The target is an HTH GntR-type domain-containing protein, and the sequence used may be just one domain of it: MSSAGQPGRSAMPIPMSSRQIADDLTARIRSSEYPPGSKLPSLRELADLYSVSVSTIQRALELTRDRGLTVGRAGAGVYVAEA

The binder is a nanobody, which starts as: QVQLQESGGGLVQAGGSLRLSCAASGSIRRVLAWGWYRQAPGKQRELVAHSISESYTQYADSVKGRFTISRDNAKNTVYLQMNSLKPEDTAVYYCNAKVLGPSGTIGDYWGQGTQVTVSS

Predicted complex (target, then binder):
């Protein structure tokens, strides 16, 4: 198992924009990949998943909130809105 | 735990095609993203294709138009269709997956690799 190596810099994926990430999360929520009322992965986990900064994820989640798809819960994270 | 198993590698003449498969098994709630990487002898591992969803894929410039990543979510399987193969594509190809486990933790997993050899 190759646990030590990382891809070369020229091979890294082109970063998604906050809008592209929000659109992808929207599709996942609407297909019930993340069901109503469920907790989304943390900001750090989402940043790793999409290979972007936490700031970019925060901006993407503002878009999903504006779309009515997600809500924040103080001290607990971001959740998919109830149906 | 999660295991990834690649298959479909082999020897092929230049201009030919191969289809690689990678199946994920184990404790999986959902596979969130797939990647294919390759490593030629003496070189660093490089990204070939990355799929976050059906709509968001990225390819290395060297393979655009020739390689296509696709997925079958019901089978937790990713594919790499490789057309118009060149000797420069000769490498060990590795599957990568970011997997949501039953506990809600995201893990990063790699397969053992499958050899692709393209003869001129």
């Amino acid at each position: 198992m190759s646990s030590a190596g990382q891809p070369g810099r020229s091979a890294m994926p082109i970063p998604m924009s906050s809008r592209q990430i929000a659109d992808d999360l929207t599709a996942r929520i609407r297909s019930s990949e993340y069901p109503p009322g469920s907790k989304l992965p943390s900001l750090r986990e989402l940043a790793d998943l999409y290979s972007v900064s936490v700031s970019t994820i925060q901006r993407a989640l503002e878009l999903t909130r504006d779309r009515g798809l997600t809500v924040g819960r103080a001290g607990a994270g971001v959740y998919v809105a109830e149906a | 735990q999660v295991q990834l198993q690649e298959s479909g590698g082999g020897l092929v003449q230049a201009g030919g095609s191969l289809r690689l498969s990678c199946a994920a098994s184990g404790s999986i709630r959902r596979v969130l993203a797939w990647g294919w990487y390759r490593q030629a002898p003496g070189k660093q591992r490089e990204l070939v294709a990355h799929s976050i969803s059906e709509s968001y894929t990225q390819y290395a410039d060297s393979v655009k138009g020739r390689f296509t990543i696709s997925r079958d979510n019901a089978k937790n399987t990713v594919y790499l269709q490789m057309n118009s193969l060149k000797p420069e594509d000769t490498a060990v190809y590795y599957c990568n997956a970011k997997v949501l486990g039953p506990s809600g933790t995201i893990g990063d997993y790699w397969g053992q690799g499958t050899q692709v050899t393209v003869s001129s």

Numbering is sequential along each chain and follows no antibody scheme. The target's site includes a largely nonpolar stretch from Ala11 to Met16, helical residues such as Asp24, Arg28, Glu45, Asp48, Leu49 and Tyr50, and the loop residues Glu33 and Pro41. All structures and binding changes here are computed predictions, not observations.

## Variant 1: I52Q and S53H

In the binder's CDR2, Ile52 rests against target Met16 and Tyr50 and makes a backbone hydrogen bond to Arg28, while Ser53 hydrogen-bonds to Asp24. With I52Q and S53H in place, predicted binding is about the same, so the starting design remains the incumbent. Gln52 keeps its predecessor's contacts and adds a hydrogen bond to the target's Leu49 backbone, while His53 trades serine's bond for packing against Asp24 and Arg28. Gains and losses may cancel.

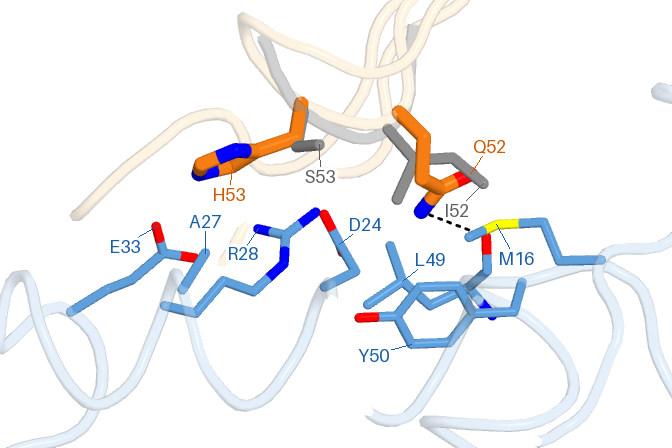
I52Q and S53H, with old side chains gray, new ones orange, and target residues including Met16, Asp24 and Leu49 blue. Dashes in these pictures mark polar contacts in a single prediction; the description keeps to bonds found in a majority of the models.

## Variant 2: S53Y

This edit replaces only Ser53, the partner of target Asp24. If S53Y is introduced, the predicted verdict is weaker binding. No reliable pose emerges; perhaps the bulky ring cannot reproduce serine's short hydrogen bond.

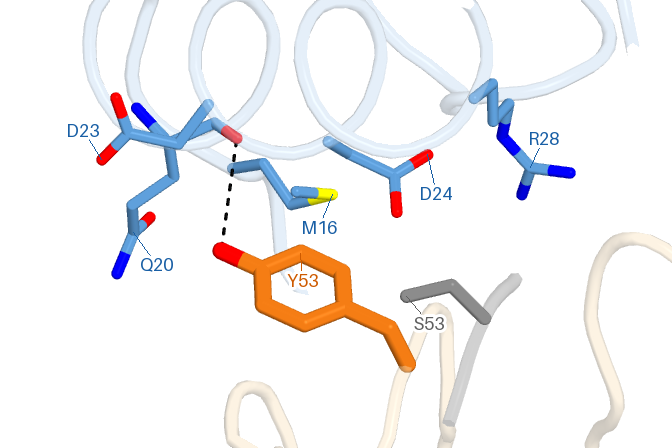
S53Y beside target Gln20, Asp24 and Arg28.

## Variant 3: I52L

Binder Ile52, against target Met16 and Tyr50, becomes its isomer leucine. What I52L does is boost predicted binding, making this the incumbent. Leu52 keeps the old contacts and also reaches target Asp24 and Leu49, while framework Tyr37 gains target Ala11. Moving the branch one carbon outward probably fits this largely hydrophobic patch better.

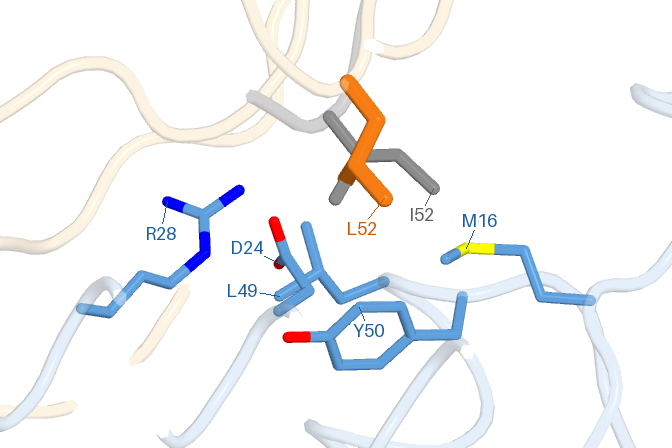
I52L among target Met16, Asp24, Leu49 and Tyr50.

## Variant 4: D108W

Asp108 in CDR3 has no steady target contact. With D108W in place, the binder is predicted to bind worse. Trp108 lies along target Gly5, Gln6 and Pro7, bonding backbone to backbone with Gly5, and the pose shifts. Binder Lys98 gains hydrogen bonds, but Leu32 and Leu52 lose theirs to target Arg28, which now has the binder's like-charged Arg30 nearby. These costs seem to outweigh the gains.

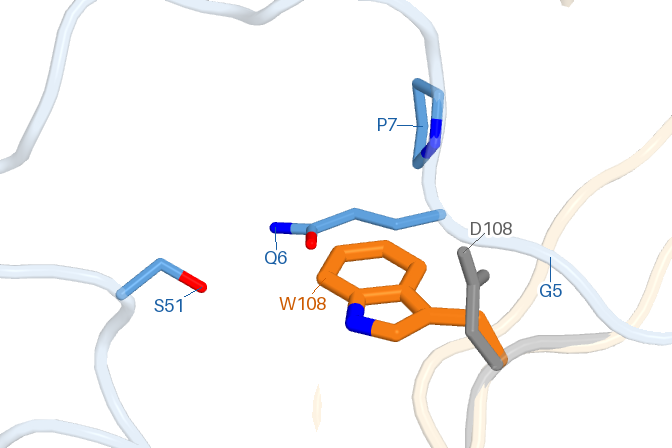
D108W near target Gly5, Gln6 and Pro7, with the old binder laid onto the new pose.

## Variant 5: L52E and S53Q

Binder Leu52 sits among target Met16, Asp24, Leu49 and Tyr50, and Ser53 now only grazes Asp24. If L52E and S53Q are introduced, the computed verdict is severe impairment. The pose is uncertain. A carboxylate in a greasy patch beside Asp24 is a plausible cause, though neither edit is isolated.

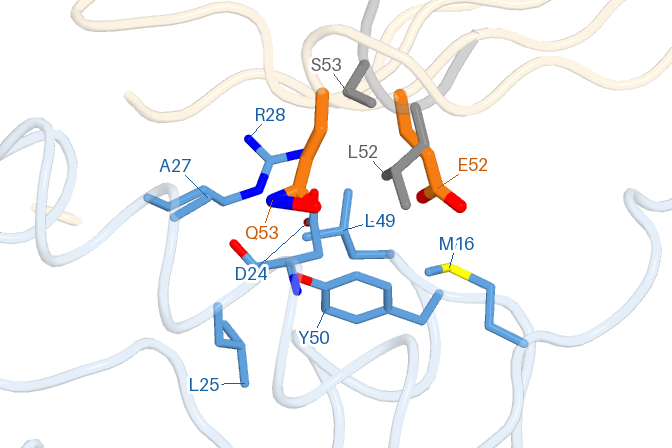
L52E and S53Q laid onto the earlier pose, near target Met16, Asp24 and Tyr50.

## Variant 6: K98V

Lys98 in CDR3 leans on target Leu49, and in the starting design it also pairs with Asp48. What K98V does is sharply reduce predicted binding. The binder cannot be placed confidently, and valine probably lacks the reach and charge that suit this acidic helix.

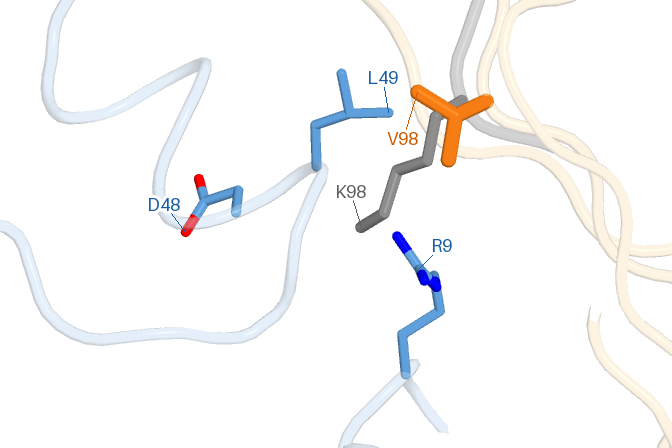
K98V beside target Asp48 and Leu49.

## Variant 7: L32P and S53G

Leu32 in CDR1 touches target Glu33 and Leu49 and bonds through its backbone to Arg28; binder Ser53 brushes Asp24. With L32P and S53G in place, the binder is expected to bind worse. No dependable structure results. Proline may distort CDR1, or glycine may loosen CDR2.

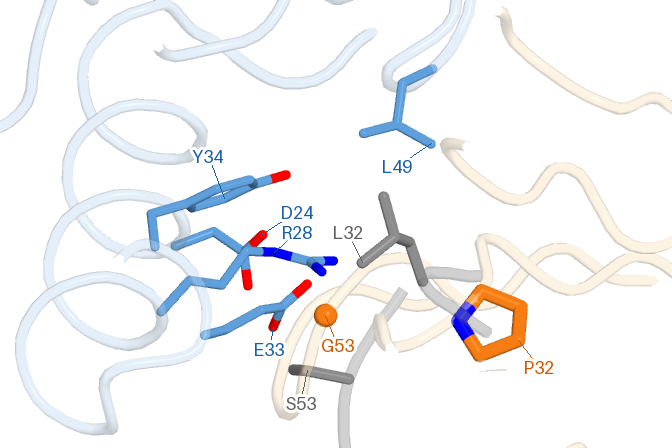
L32P and S53G near target Asp24, Arg28, Glu33 and Leu49.

## Variant 8: I106N

Ile106 in CDR3 covers target Pro41, Glu45 and Leu49, with a backbone hydrogen bond to Glu45. If I106N is introduced, the predicted verdict is a large loss of binding. The new contacts are unresolved, but a polar amide is probably a poor substitute for hydrocarbon against proline and leucine.

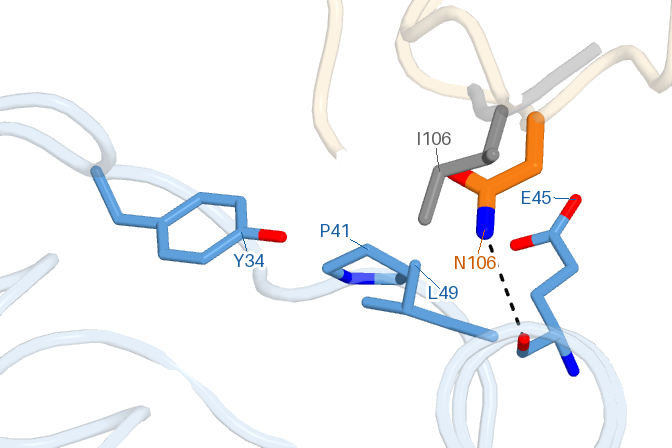
I106N beside target Pro41, Glu45 and Leu49.

## Variant 9: R29I and L100F

Arg29 in CDR1 hydrogen-bonds to the target's Glu33 backbone, and Leu100 in CDR3 meets target Tyr34. What R29I and L100F do together is reduce modelled binding. No trustworthy pose emerges. Isoleucine's side chain cannot donate that bond, though the larger phenylalanine could also be responsible.

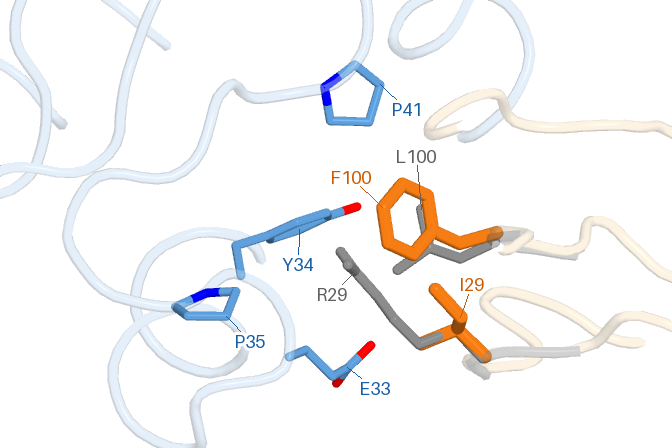
R29I and L100F laid onto the earlier pose, near target Glu33 and Tyr34.

## Variant 10: L52T

Binder Leu52 spans the target patch from Met16 to Leu49. With L52T in place, the binder is predicted to bind less well. Its placement is uncertain; threonine, shorter and more polar, probably underfills the patch.

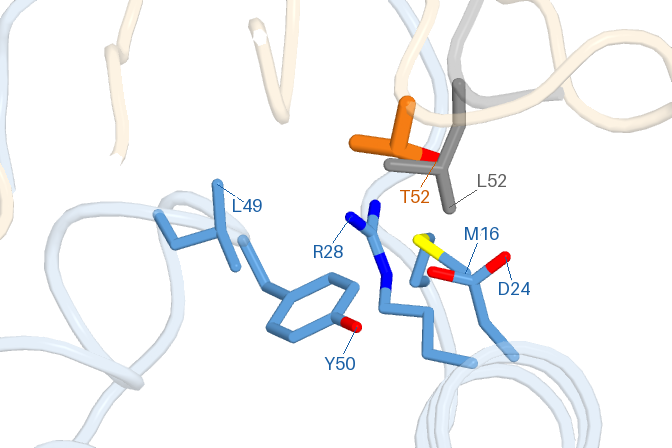
L52T among target Met16, Leu49 and Tyr50.

## Variant 11: L52R and Y56G

In CDR2, Leu52 and Tyr56 both press against target Met16. If L52R and Y56G are introduced, the expected verdict is much weaker binding. The model settles on no pose. Arginine may be too long and charged for the patch, and glycine removes a ring from Met16, but their effects cannot be separated.

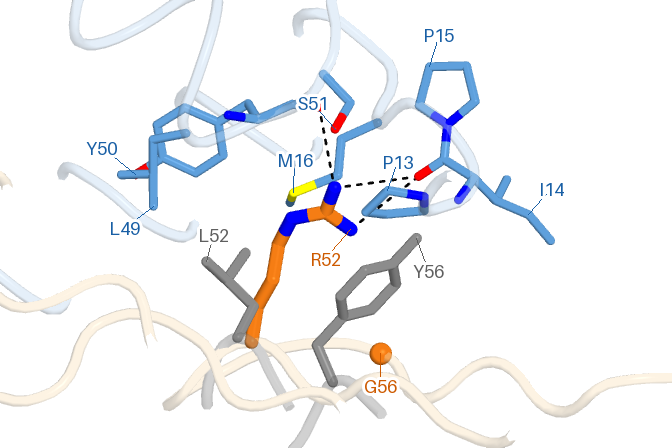
L52R and Y56G near target Met16, Leu49 and Tyr50.

## Variant 12: L52V

This edit shortens binder Leu52, which reaches target Met16, Asp24, Leu49 and Tyr50. What L52V does is lower predicted binding. Although no firm pose is available, the result suggests that hydrophobicity is not enough and that length and branching matter too.

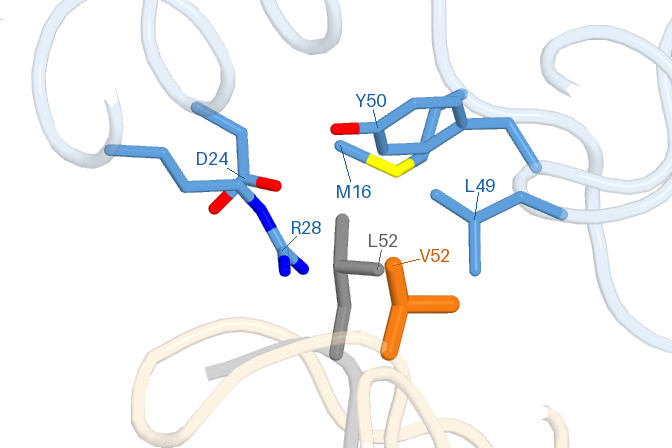
L52V among target Met16, Asp24, Leu49 and Tyr50.

## Variant 13: R30K and L100Y

Arg30 in CDR1 forms a salt bridge with target Glu33, and binder Leu100 touches Tyr34. With R30K and L100Y in place, predicted binding is about the same, and the incumbent stays. Lys30 contacts Glu33 without the bridge, and Tyr100 still meets Tyr34. The bridge may be dispensable, and a ring at position 100 appears tolerable here.

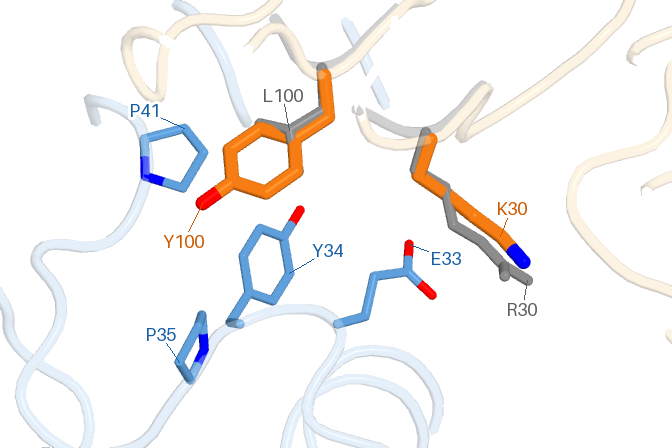
R30K and L100Y beside target Glu33 and Tyr34.

## Variant 14: Q58S and T105S

Gln58 in CDR2 lies against target Pro13 and Ile14 and hydrogen-bonds to the Ile14 backbone; Thr105 in CDR3 touches target Glu45. If Q58S and T105S are introduced, the computed verdict for binding is impairment. The geometry is unreliable, but Ser58 may be too short to reach Ile14.

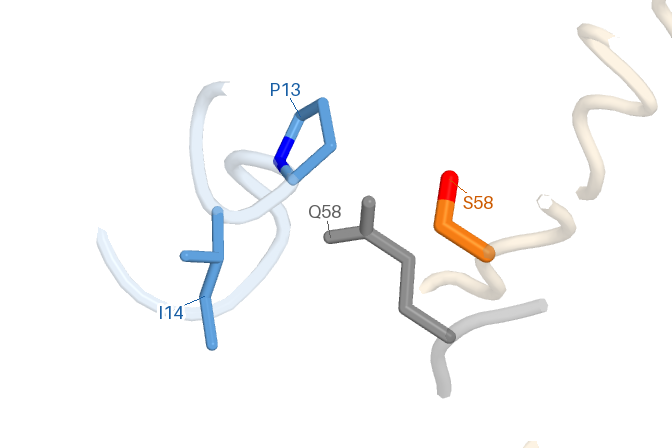
Q58S beside target Pro13 and Ile14.

## Variant 15: D108L

Binder Asp108, which has no lasting target partner, becomes leucine. What D108L does is weaken predicted binding. There is no credible pose, and the contacts do not explain the loss.

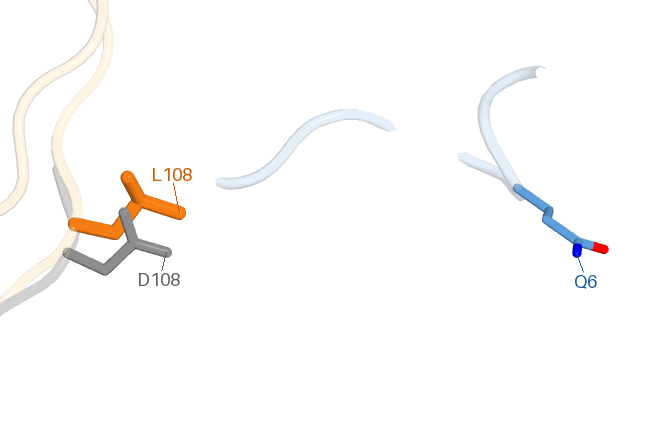
D108L near target Gln6.

## Variant 16: G104F and I106N

In CDR3, Gly104 skims target Pro41, while Ile106 covers Pro41, Glu45 and Leu49. With G104F and I106N in place, the binder is predicted to bind far worse. The pose is unresolved. I106N alone does comparable harm, so it could account for the result, and phenylalanine offers no evident rescue.

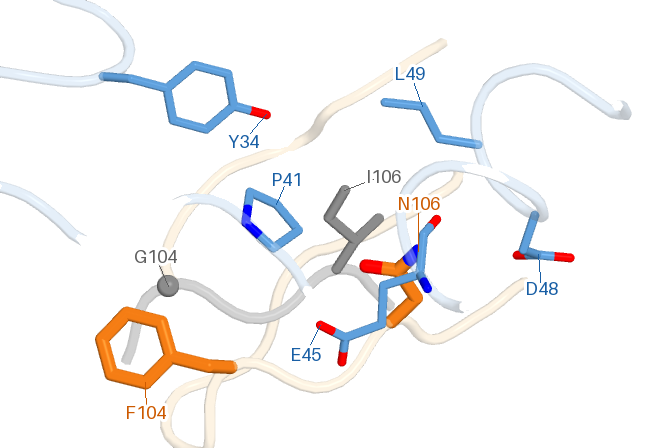
G104F and I106N near target Pro41, Glu45 and Leu49.

## Variant 17: R30S and Q58S

Binder Arg30 pairs with target Glu33, and Gln58 holds target Pro13 and Ile14. If R30S and Q58S are introduced, the predicted verdict is a large improvement in binding, and this becomes the incumbent. Ser30 touches and hydrogen-bonds to Glu33, while Ser58 merely grazes target Met12. The pose shifts: binder Lys98 regains its salt bridge with Asp48, while Tyr37 and Thr105 lose their packing on target Ala11 and Glu45. Removing a long cation from the vicinity of target Arg28 may help, but neither edit is tested alone.

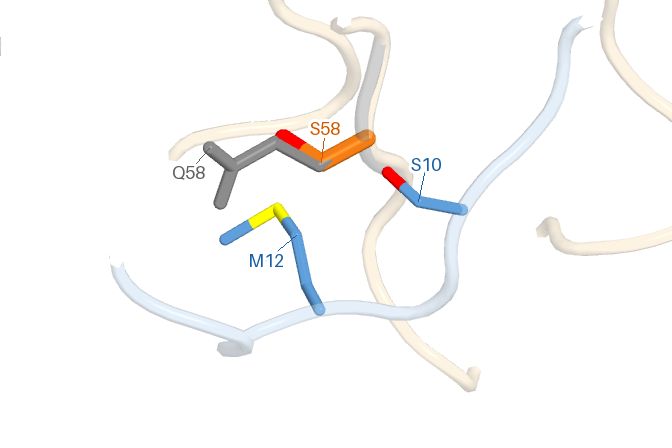
Q58S near target Ser10 and Met12, with the old binder laid onto the new pose.

## Variant 18: S58Q and T105S

Binder Ser58 and Thr105 make only glancing contact with target Met12 and Glu45, respectively. What S58Q and T105S do is boost predicted binding, and both carry forward. The pose shifts again, and Gln58 recovers its packing on Pro13 and Ile14 and its bond to the Ile14 backbone. Ser105 scarcely reaches Glu45, so the restored glutamine is a plausible explanation, though unproven.

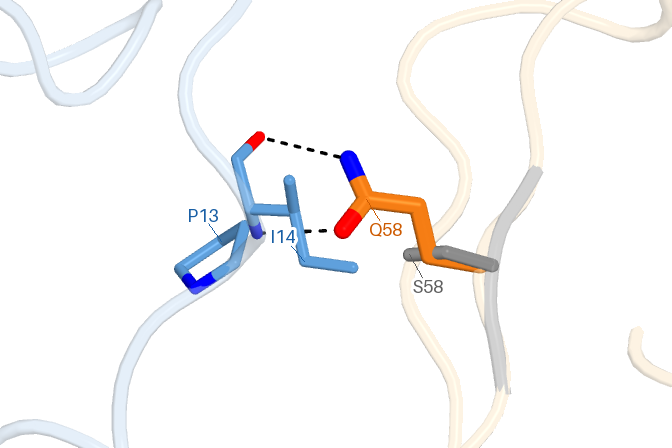
S58Q beside target Pro13 and Ile14, with the old binder laid onto the new pose.

## The design and its interface

Variant 18 is the best overall, with a confidently modelled interface and far better predicted binding than the start. Its net edits are R30S, I52L and T105S: QVQLQESGGGLVQAGGSLRLSCAASGSIRSVLAWGWYRQAPGKQRELVAHSLSESYTQYADSVKGRFTISRDNAKNTVYLQMNSLKPEDTAVYYCNAKVLGPSGSIGDYWGQGTQVTVSS

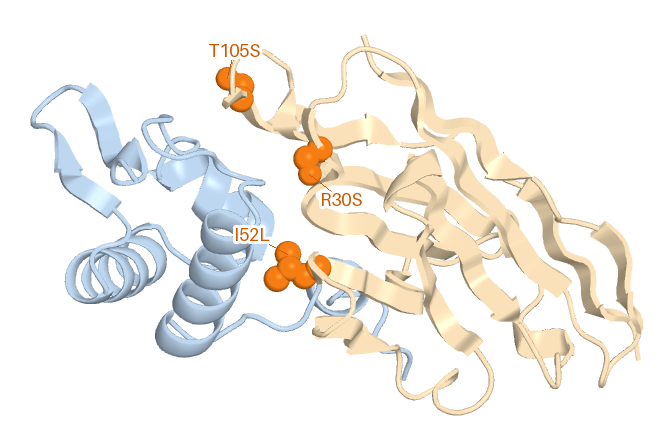
The final complex, with the target pale blue, the binder pale orange, and the R30S, I52L and T105S side chains as orange spheres.

The predictions favor a binder that surrounds target Leu49 with Leu32, Leu52, Lys98 and Ile106. Leucine is the best residue tried at position 52, where it also meets target Met16 and Tyr50. Position 106 appears to need a hydrophobic side chain, and position 98 a long, positive one that reaches target Asp48. The backbones at binder positions 32 and 52 are best left bonded to target Arg28.

Around this core, the favored design has a small polar residue at position 30 for target Glu33, glutamine at 58 for the Ile14 backbone, tyrosine at 56 against Met16, and leucine at 100 against Tyr34. The predictions disfavor short side chains at 52, tyrosine at 53, valine at 98, asparagine at 106 and large hydrophobic residues at 108. On the evidence of paired edits only, they also argue against charge at 52 and proline at 32.